# Antibody side chains at the surface of an ArsR family regulator

An arginine projecting from a strand was the most distinctive residue of this site on the target, an ArsR family transcriptional regulator. The starting antibody Fv surrounded it with an aspartate and three aromatic side chains. All structures here were computed, and every verdict on binding was a prediction drawn from the modeled interface rather than a measurement.

Target sequence: MIVFAEAADEPPIDALSELPPSAKLVYKVLEYDAPLTQSQLRDRTRLTKRTTRHALSILADANVVAEEVYPPDARMRQYRPVGGGIDDDPQVG

Starting Fv: VH: EVQLVESGGGVVQPGGSLRLSCVASGFTFRRYDMNWVRQAPGKGLEWVAFVYYRSSKKYYAESVRGRFTISRDDSKNTVFLQMDSLRPEDTAIYYCAKTLGYIRGRWLYHVFDHWGQGTLVTVSS VL: QSALTQPASVSGSPGQSITISCTGTSSDVEGLYSASWYRQHPGEAPKAIIFDVSKRLSGISNRFSGSKFGNTASLTISGLQAEDEADYYCAALGKNNETLFGGGTKVTVL

Co-folded model of the target and the binder:
């Protein structure tokens, strides 16, 4: 089996524009401070546990966030933005 | 094709300093975490340091903590390792390594899919 | 004092299958999450061959397979060939954000 890993692309502009306010806030915080756990996101955004989980679900469905293991406790997850939407224009060589 | 080219190795006396550089090409450097891994002559691999994309976090092996500093310059596609207070046991080939990155909703930052050819650091009097 | 224990050496004849074990020996290596394997020929940089326990990197022969049971990951090389003679390292994520390498296994093709 051949497995091909790709660099994350810039998320499409319309994908970000369609997000609800809580998801946009979570994405912006991740853009600045990733990687962050859900607890750390709540601390920074002041969103509830439920709203934070919902925001992350929306971002995952839009393919603009990735989860990774949280090393101090492998049962937990931390998150980073993907698709290159972090503060840069489309790819610069 | 992905390329990682290390430089800056050499011979230095104990207590001295060296700065290693690794220039990257063939991928979007700013989106990937970068690592240094070393290998003493005739010995196994030892991870040294890790810098998250955008320099958001840095981690070090206990053996180098307080003496080595990893950094990156995304505008130059370059990762650095500043090595201070060098000791004979730091003698090794130092490799620069790229994380594998994003696969199916997960980021695999502890998997090194591309390595440079290494630069030799010798610490002796 | 590697947190990951590998045999020092393994040998086999051409065409045989061999297996290299990698066992987590400390609380810092919880469940060998996302174990990976690297091959290093003499004088060369390491090359990743297996990630996420069992997935092959692009261009790696299907003769290489990985598995895990409990706190032990295994790399199996089937149809052993002369070019498989190399050092092999397992790796896993530690609890302090480090990458932990095993001590390495020298594979000899008889």
């Amino acid at each position: 089996m051949i497995v091909f890993a790709e660099a994350a692309d810039e998320p499409p502009i319309d994908a970000l524009s369609e997000l609800p306010p809580s998801a946009k806030l979570v994405y912006k915080v991740l853009e600045y401070d990733a990687p962050l756990t859900q607890s750390q996101l709540r601390d920074r955004t002041r969103l509830t546990k439920r709203t934070t989980r919902h925001a992350l679900s929306i971002l995952a469905d839009a393919n603009v966030v990735a989860e990774e293991v949280y090393p101090p406790d492998a049962r937990m997850r931390q998150y980073r933005p993907v698709g290159g939407g972090i503060d840069d224009d489309p790819q610069v060589g | 094709e992905v390329q990682l080219v290390e430089s800056g190795g050499g011979v230095v006396q104990p207590g001295g300093s060296l700065r290693l550089s690794c220039v990257a090409s063939g991928f979007t450097f700013r989106r990937y975490d970068m690592n240094w891994v070393r290998q003493a002559p005739g010995k196994g691999l030892e991870w040294v340091a890790f810098v998250y994309y955008r320099s958001s976090k840095k981690y070090y092996a206990e053996s180098v903590r307080g003496r080595f500093t990893i950094s990156r310059d995304d505008s130059k596609n370059t990762v650095f390792l500043q090595m201070d207070s060098l000791r004979p046991e730091d003698t090794a080939i130092y490799y620069c390594a790229k994380t594998l990155g994003y696969i199916r909703g997960r980021w695999l930052y502890h998997v090194f899919d591309h390595w440079g050819q290494g630069t030799l650091v010798t610490v002796s009097s | 004092q590697s947190a990951l224990t590998q045999p020092a050496s393994v040998s086999g004849s051409p065409g045989q299958s061999i297996t290299i074990s990698c066992t987590g020996t400390s609380s810092d290596v919880e469940g060998l999450y996302s174990a990976s394997w690297y091959r290093q020929h003499p004088g060369e940089a390491p090359k990743a061959i297996i990630f996420d326990v069992s997935k092959r990197l692009s261009g790696i022969s299907n003769r290489f397979s990985g598995s895990k049971f409990g706190n032990t990951a295994s790399l199996t090389i089937s149809g052993l060939q002369a070019e498989d003679e190399a050092d092999y390292y397992c790796a896993a994520l530690g609890k302090n954000n480090e990458t932990l390498f095993g001590g390495g296994t020298k594979v000899t093709v008889l």

Numbering runs sequentially along each chain. Antibody residues are labeled heavy-chain or light-chain, and all other numbered residues belong to the target.

That arginine, Arg80, formed a salt bridge with heavy-chain Asp33 and lay against heavy-chain Tyr52, Tyr53 and Trp107. The third heavy-chain loop hydrogen-bonded to the backbone of Glu67, while the light chain covered Val69 and Pro71. Each trial was compared with the parent sequence, meaning the best design up to that point.

## Trial 1: light-chain N97W

Light-chain Asn97, in the third loop, rested on Pro71. Swapping it for tryptophan was predicted to be beneficial, and N97W entered the parent sequence. The indole spanned Tyr70, Pro71 and Pro72, and light-chain Phe51 gained contact with Pro90. Proline rings pack well against aromatic faces, which probably favored the larger residue.

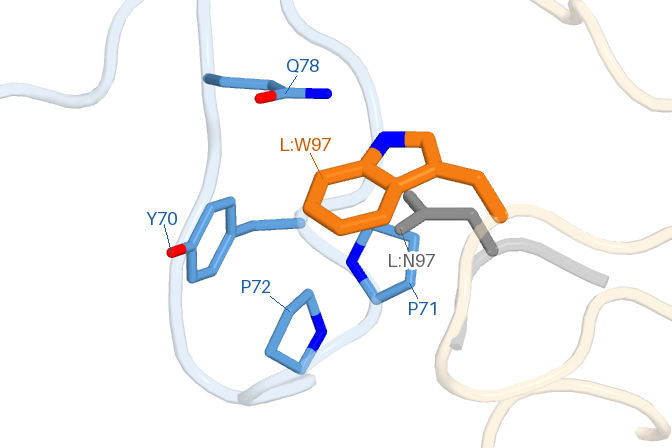
Light-chain N97W beside Tyr70, Pro71 and Pro72, with the old side chain gray, the new one orange and target residues blue. The close-ups each come from a single predicted structure, whose polar contacts are dashed; only those that persist from model to model count as bonds in the text.

## Trial 2: heavy-chain G105L and light-chain K95R

Heavy-chain Gly105 shared a backbone hydrogen bond with Glu67, and light-chain Lys95 grazed Pro71 and Pro72. Together, these third-loop swaps were expected to hurt, and they were dropped. The leucine kept the bond and reached Ala60, while the arginine bonded to the backbone of Pro72. These added contacts did not explain the setback, though losing glycine may have strained the loop.

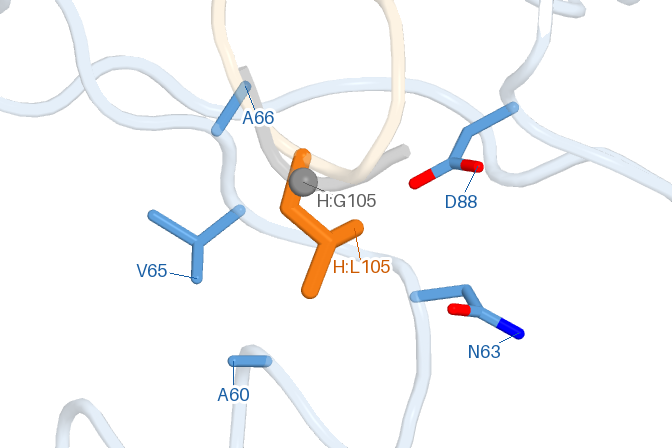
Heavy-chain G105L with target Ala60, Asn63, Val65 and Ala66.

## Trial 3: heavy-chain Y102K

In the third loop, heavy-chain Tyr102 lay across Ala66, Val82 and Ile86. Lysine was predicted to be neutral and was not kept. It still touched Val82, hydrogen-bonded to Asn63 and the backbones of Gly83 and Asp88, and formed a salt bridge with Asp87. The polar gains may only have offset the lost ring packing.

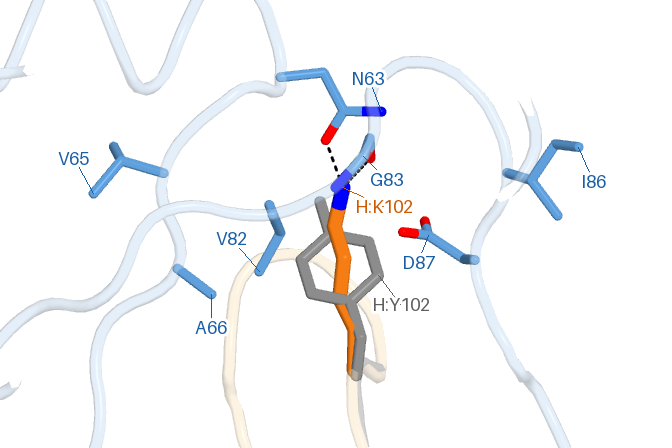
Heavy-chain Y102K among target Asn63, Ala66, Val82, Ile86 and Asp87.

## Trial 4: heavy-chain Y52M and light-chain W97S

Heavy-chain Tyr52, in the second loop, pressed against Pro35 and Arg80 and hydrogen-bonded to Glu68 and Gln78. Light-chain Trp97 covered Tyr70 through Pro72. Replacing both was predicted to be strongly deleterious, so the parent sequence stood.

Methionine touched Ala34, Pro35 and Arg80 without either hydrogen bond, serine scarcely reached Pro71, and the antibody shifted. Losing either aromatic residue could have accounted for the damage.

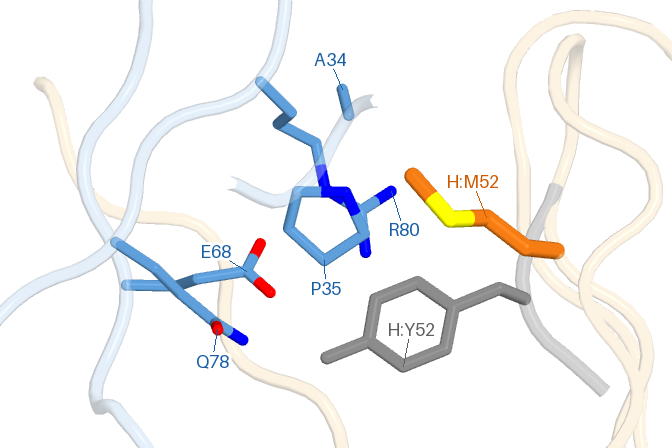
Heavy-chain Y52M with target Ala34, Pro35, Glu68, Gln78 and Arg80.

## Trial 5: light-chain L93I

Light-chain Leu93, in the third loop, contacted Val69 and Pro71. Its isomer was expected to make little difference and was not adopted. Isoleucine retained only Pro71. As the antibody moved, heavy-chain Tyr53 gained contacts with Pro81 and Val82, while heavy-chain hydrogen bonds to Glu31, Glu67 and Glu68 were lost. These changes seemed to cancel.

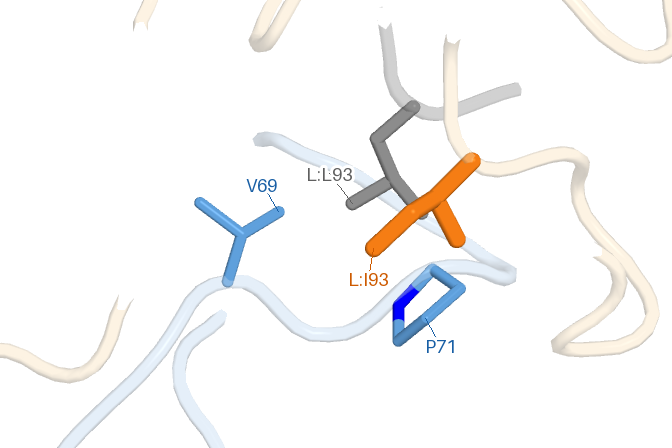
Light-chain L93I next to target Val69 and Pro71.

## Trial 6: heavy-chain Y52R

This swap put arginine in place of heavy-chain Tyr52, which had engaged Pro35, Glu68, Gln78 and Arg80. It was predicted to be deleterious and was discarded. The new side chain formed a salt bridge with Glu68 but sat close to Arg80, and in the shifted complex heavy-chain Asp33 lost its bridge to Arg80. Repulsion between the arginines, along with lost ring packing, probably outweighed the new ion pair.

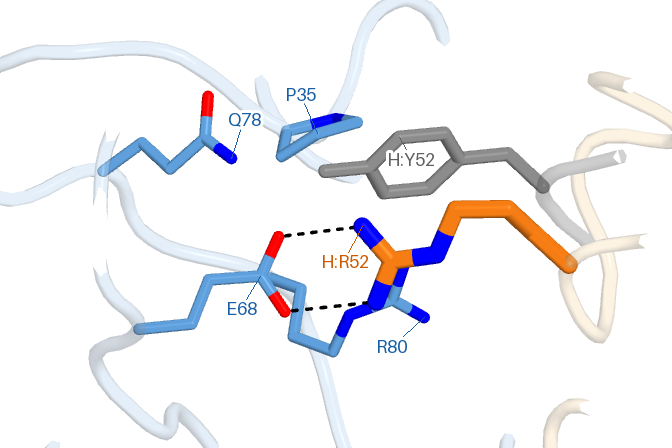
Heavy-chain Y52R with target Pro35, Glu68, Gln78 and Arg80.

## Trial 7: heavy-chain L100S

Heavy-chain Leu100, early in the third loop, only brushed Pro90. The prediction for serine was neutral, and leucine stayed. In a repositioned complex the serine met Phe4, while heavy-chain hydrogen bonds to Glu68 and Val69 disappeared. The leucine had apparently buried too little surface to be missed.

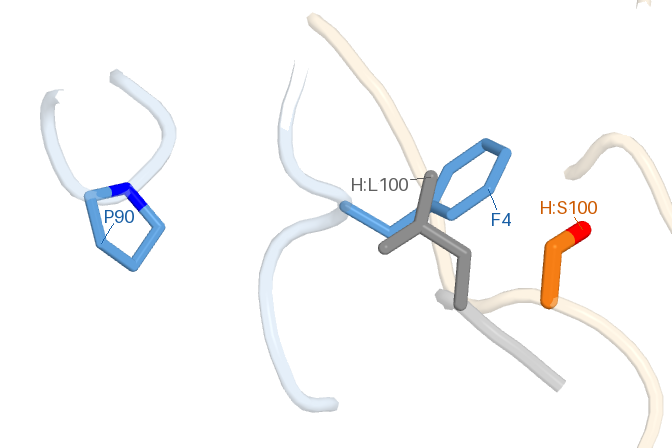
Heavy-chain L100S with target Phe4 and Pro90.

## Trial 8: heavy-chain Y32Q

Heavy-chain Tyr32, in the first loop, had no consistent partner on the target. Glutamine was expected to neither help nor hurt and was not retained. It found no partner either, although the antibody shifted and light-chain Phe51 left Pro90. With no direct contact to lose, the swap plausibly cost little.

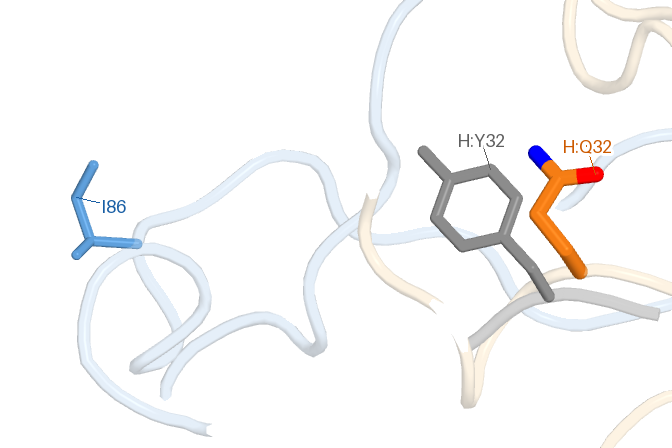
Heavy-chain Y32Q with target Ile86.

## Trial 9: heavy-chain Y102I

Isoleucine replaced the ring of heavy-chain Tyr102, which had covered Ala66, Val82 and Ile86. The swap was predicted to be neutral, leaving the parent sequence unchanged. Isoleucine held Ala66 and Val82 but not Ile86. As with lysine, reaching Val82 seemed to matter more than being aromatic.

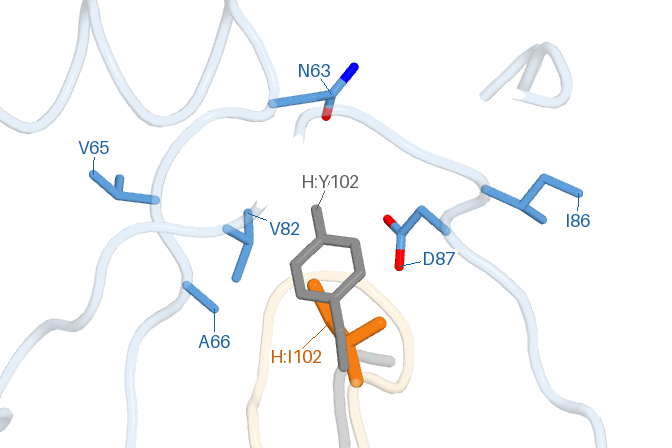
Heavy-chain Y102I near target Ala66, Val82 and Ile86.

## Trial 10: heavy-chain Y52F and G105L

Heavy-chain Tyr52 bonded to Glu68 and Gln78 while resting on Pro35 and Arg80, and heavy-chain Gly105 paired with the backbone of Glu67. The double swap was expected to hurt badly and was rejected. The antibody could not be placed reliably on the target, so its new contacts were unknown. Phenylalanine lacks tyrosine's hydroxyl and leucine restricts a backbone more than glycine, and either could have contributed.

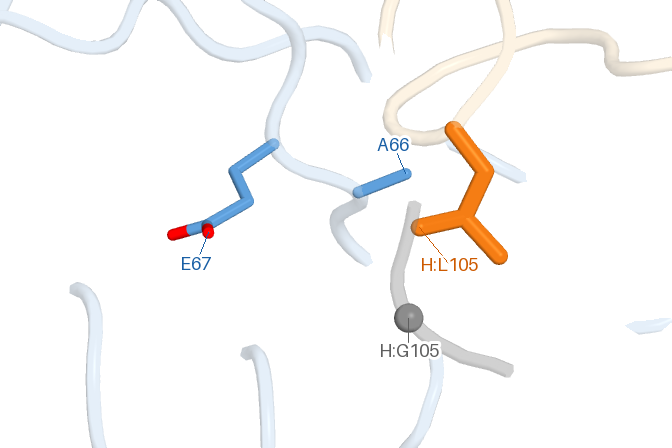
Heavy-chain G105L, with the variant overlaid on the parent's pose, beside target Ala66 and Glu67.

## Trial 11: light-chain S34Y and K95R

Light-chain Ser34, in the first loop, made no lasting contact, and light-chain Lys95 skimmed Pro71 and Pro72. This pair was expected to help, and both swaps joined the parent sequence.

The tyrosine lay against Val69 and hydrogen-bonded to Arg77, while the arginine bonded to the backbone of Pro72. Greater reach probably let both engage nearby groups, though neither swap was tested alone. The arginine had made the same bond in trial 2, which cast suspicion on heavy-chain G105L there.

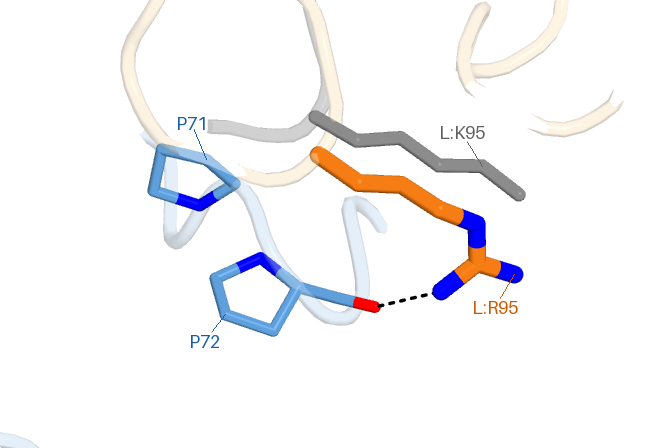
Light-chain K95R beside target Pro71 and Pro72.

## Trial 12: heavy-chain Y109H and light-chain F51V

Heavy-chain Tyr109, in the third loop, leaned on Glu68 and bonded to the backbone of Val69. Light-chain Phe51, a framework residue, had no stable target contact in this parent. The combination was predicted to be deleterious and was set aside.

Histidine kept both contacts and added Pro71, the valine stayed out of the interface, and heavy-chain Tyr52 lost its bond to Glu68. That bond had also vanished in neutral trials, so the contacts gave no clear cause. A more polar ring or disturbed framework packing might have been responsible.

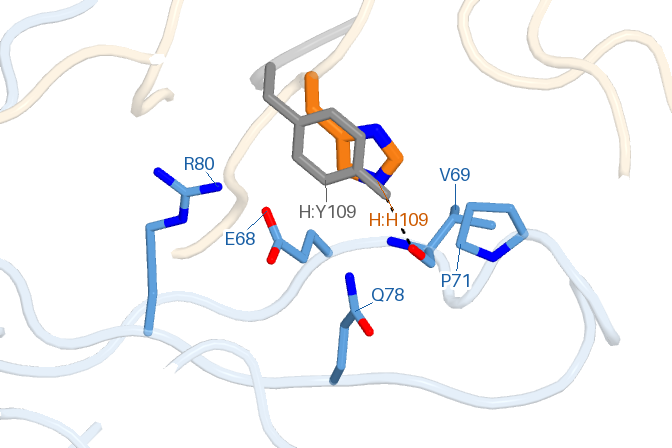
Heavy-chain Y109H with target Glu68, Val69 and Pro71.

## Trial 13: heavy-chain Y32V

In this parent sequence, heavy-chain Tyr32 made glancing contact with Glu6. Valine was expected to hurt and was not kept. It had no regular target contact, the antibody shifted, and heavy-chain Lys57 gained a bond to the backbone of target Asp33. The contacts left the result unexplained. Since glutamine had been tolerated earlier, valine's branching near the backbone may have disturbed the loop.

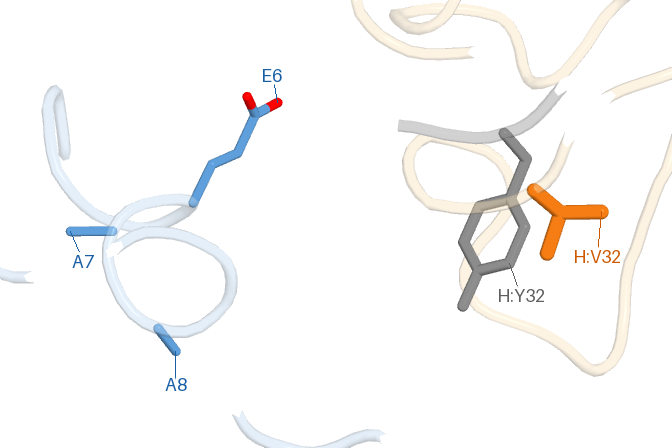
Heavy-chain Y32V with target Glu6, Ala7 and Ala8.

## Trial 14: heavy-chain Y102V

Heavy-chain Tyr102 sat on Ala66 and Val82. Shortening it to valine was predicted to be deleterious, and tyrosine remained. Valine left both partners and merely grazed Asp88 and Pro90. The complex rearranged, with heavy-chain Arg106 replacing heavy-chain Gly105 and Trp107 as the backbone partner of Glu67. Unlike lysine and isoleucine in the earlier parent, valine was perhaps too short to anchor the loop at Val82.

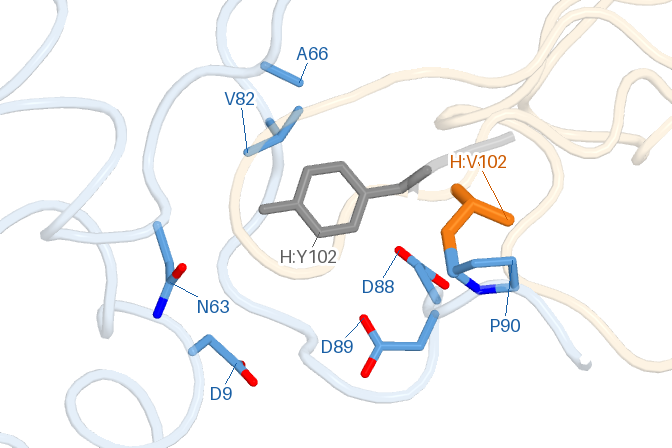
Heavy-chain Y102V with target Ala66, Val82, Asp88 and Pro90.

## Trial 15: heavy-chain Y109F

This swap removed the hydroxyl from heavy-chain Tyr109, which had touched Glu68 and bonded to the backbone of Val69. Predicted to be beneficial, it was carried into the parent sequence. Phenylalanine gave up the bond and nestled against Glu68, Val69 and Pro71. A nonpolar ring probably suited this patch, since a buried hydrogen bond does not always repay the cost of shedding water. The histidine variant was consistent with that reading.

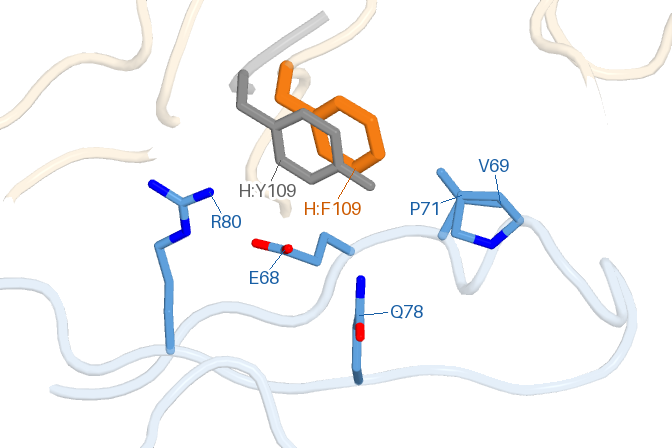
Heavy-chain Y109F beside target Glu68, Val69 and Pro71.

## Trial 16: heavy-chain G105L

Heavy-chain Gly105, a backbone partner of Glu67, was here changed on its own. Leucine was expected to hurt severely and was discarded. The antibody moved, and the new residue held no steady contact with the target. The loop probably needed glycine's small size or backbone freedom, which also fitted trials 2 and 10.

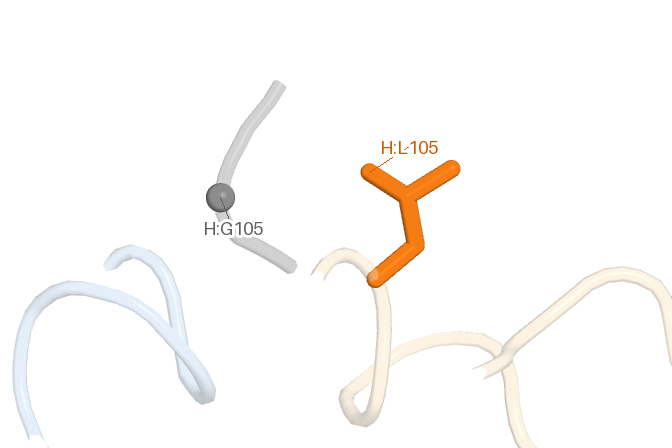
Heavy-chain G105L, with the parent antibody overlaid on the variant's pose and no target residues drawn.

## Trial 17: light-chain Y33K

Light-chain Tyr33, in the first loop, had begun on Val69 but by now only brushed Ala74. Lysine was predicted to be neutral and was not adopted. It made no persistent contact, suggesting that this position had become peripheral.

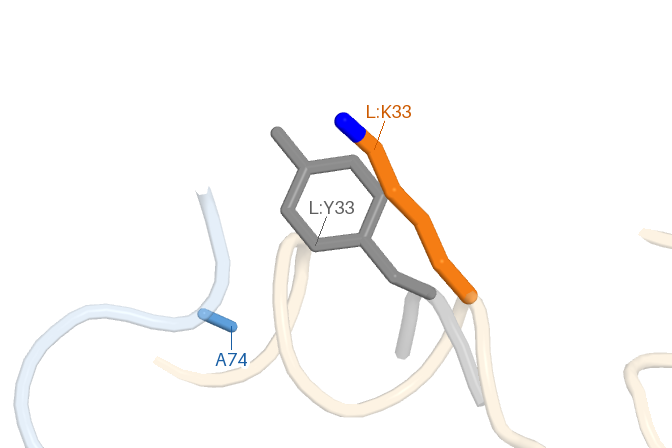
Light-chain Y33K with target Ala74.

## The design with light-chain S34Y, K95R and N97W and heavy-chain Y109F

The best design emerged from trial 15 and was predicted to bind far better than the starting Fv, with a confidently modeled interface.

Final Fv: VH: EVQLVESGGGVVQPGGSLRLSCVASGFTFRRYDMNWVRQAPGKGLEWVAFVYYRSSKKYYAESVRGRFTISRDDSKNTVFLQMDSLRPEDTAIYYCAKTLGYIRGRWLFHVFDHWGQGTLVTVSS VL: QSALTQPASVSGSPGQSITISCTGTSSDVEGLYYASWYRQHPGEAPKAIIFDVSKRLSGISNRFSGSKFGNTASLTISGLQAEDEADYYCAALGRNWETLFGGGTKVTVL

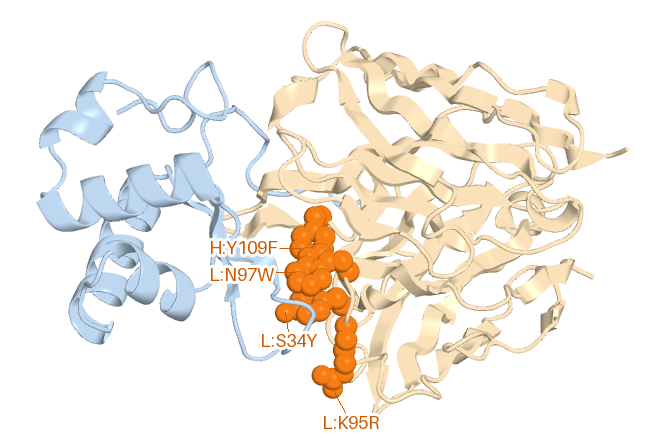
The whole final complex, with the target pale blue, the antibody pale orange and side chains that differ from the start as orange spheres.

Around Arg80, the predictions favored keeping the acidic heavy-chain Asp33 and the aromatic heavy-chain Tyr52, Tyr53 and Trp107. Only heavy-chain Tyr52 was varied, and every design that replaced it fared worse, although only arginine was tried alone. Along Val69 to Pro72, they favored broad rings: phenylalanine at heavy-chain 109, tryptophan at light-chain 97, and tyrosine at light-chain 34 together with arginine at light-chain 95. Heavy-chain 105 was best left as glycine beside Glu67, and heavy-chain 102 accepted varied side chains that reached Val82.

The predictions argued against positive charge at heavy-chain 52 next to Arg80, leucine at heavy-chain 105, and valine at heavy-chain 32 or 102. Extra polar contacts alone were no reliable guide, whereas every predicted gain included more aromatic packing on the stretch from Val69 to Pro72.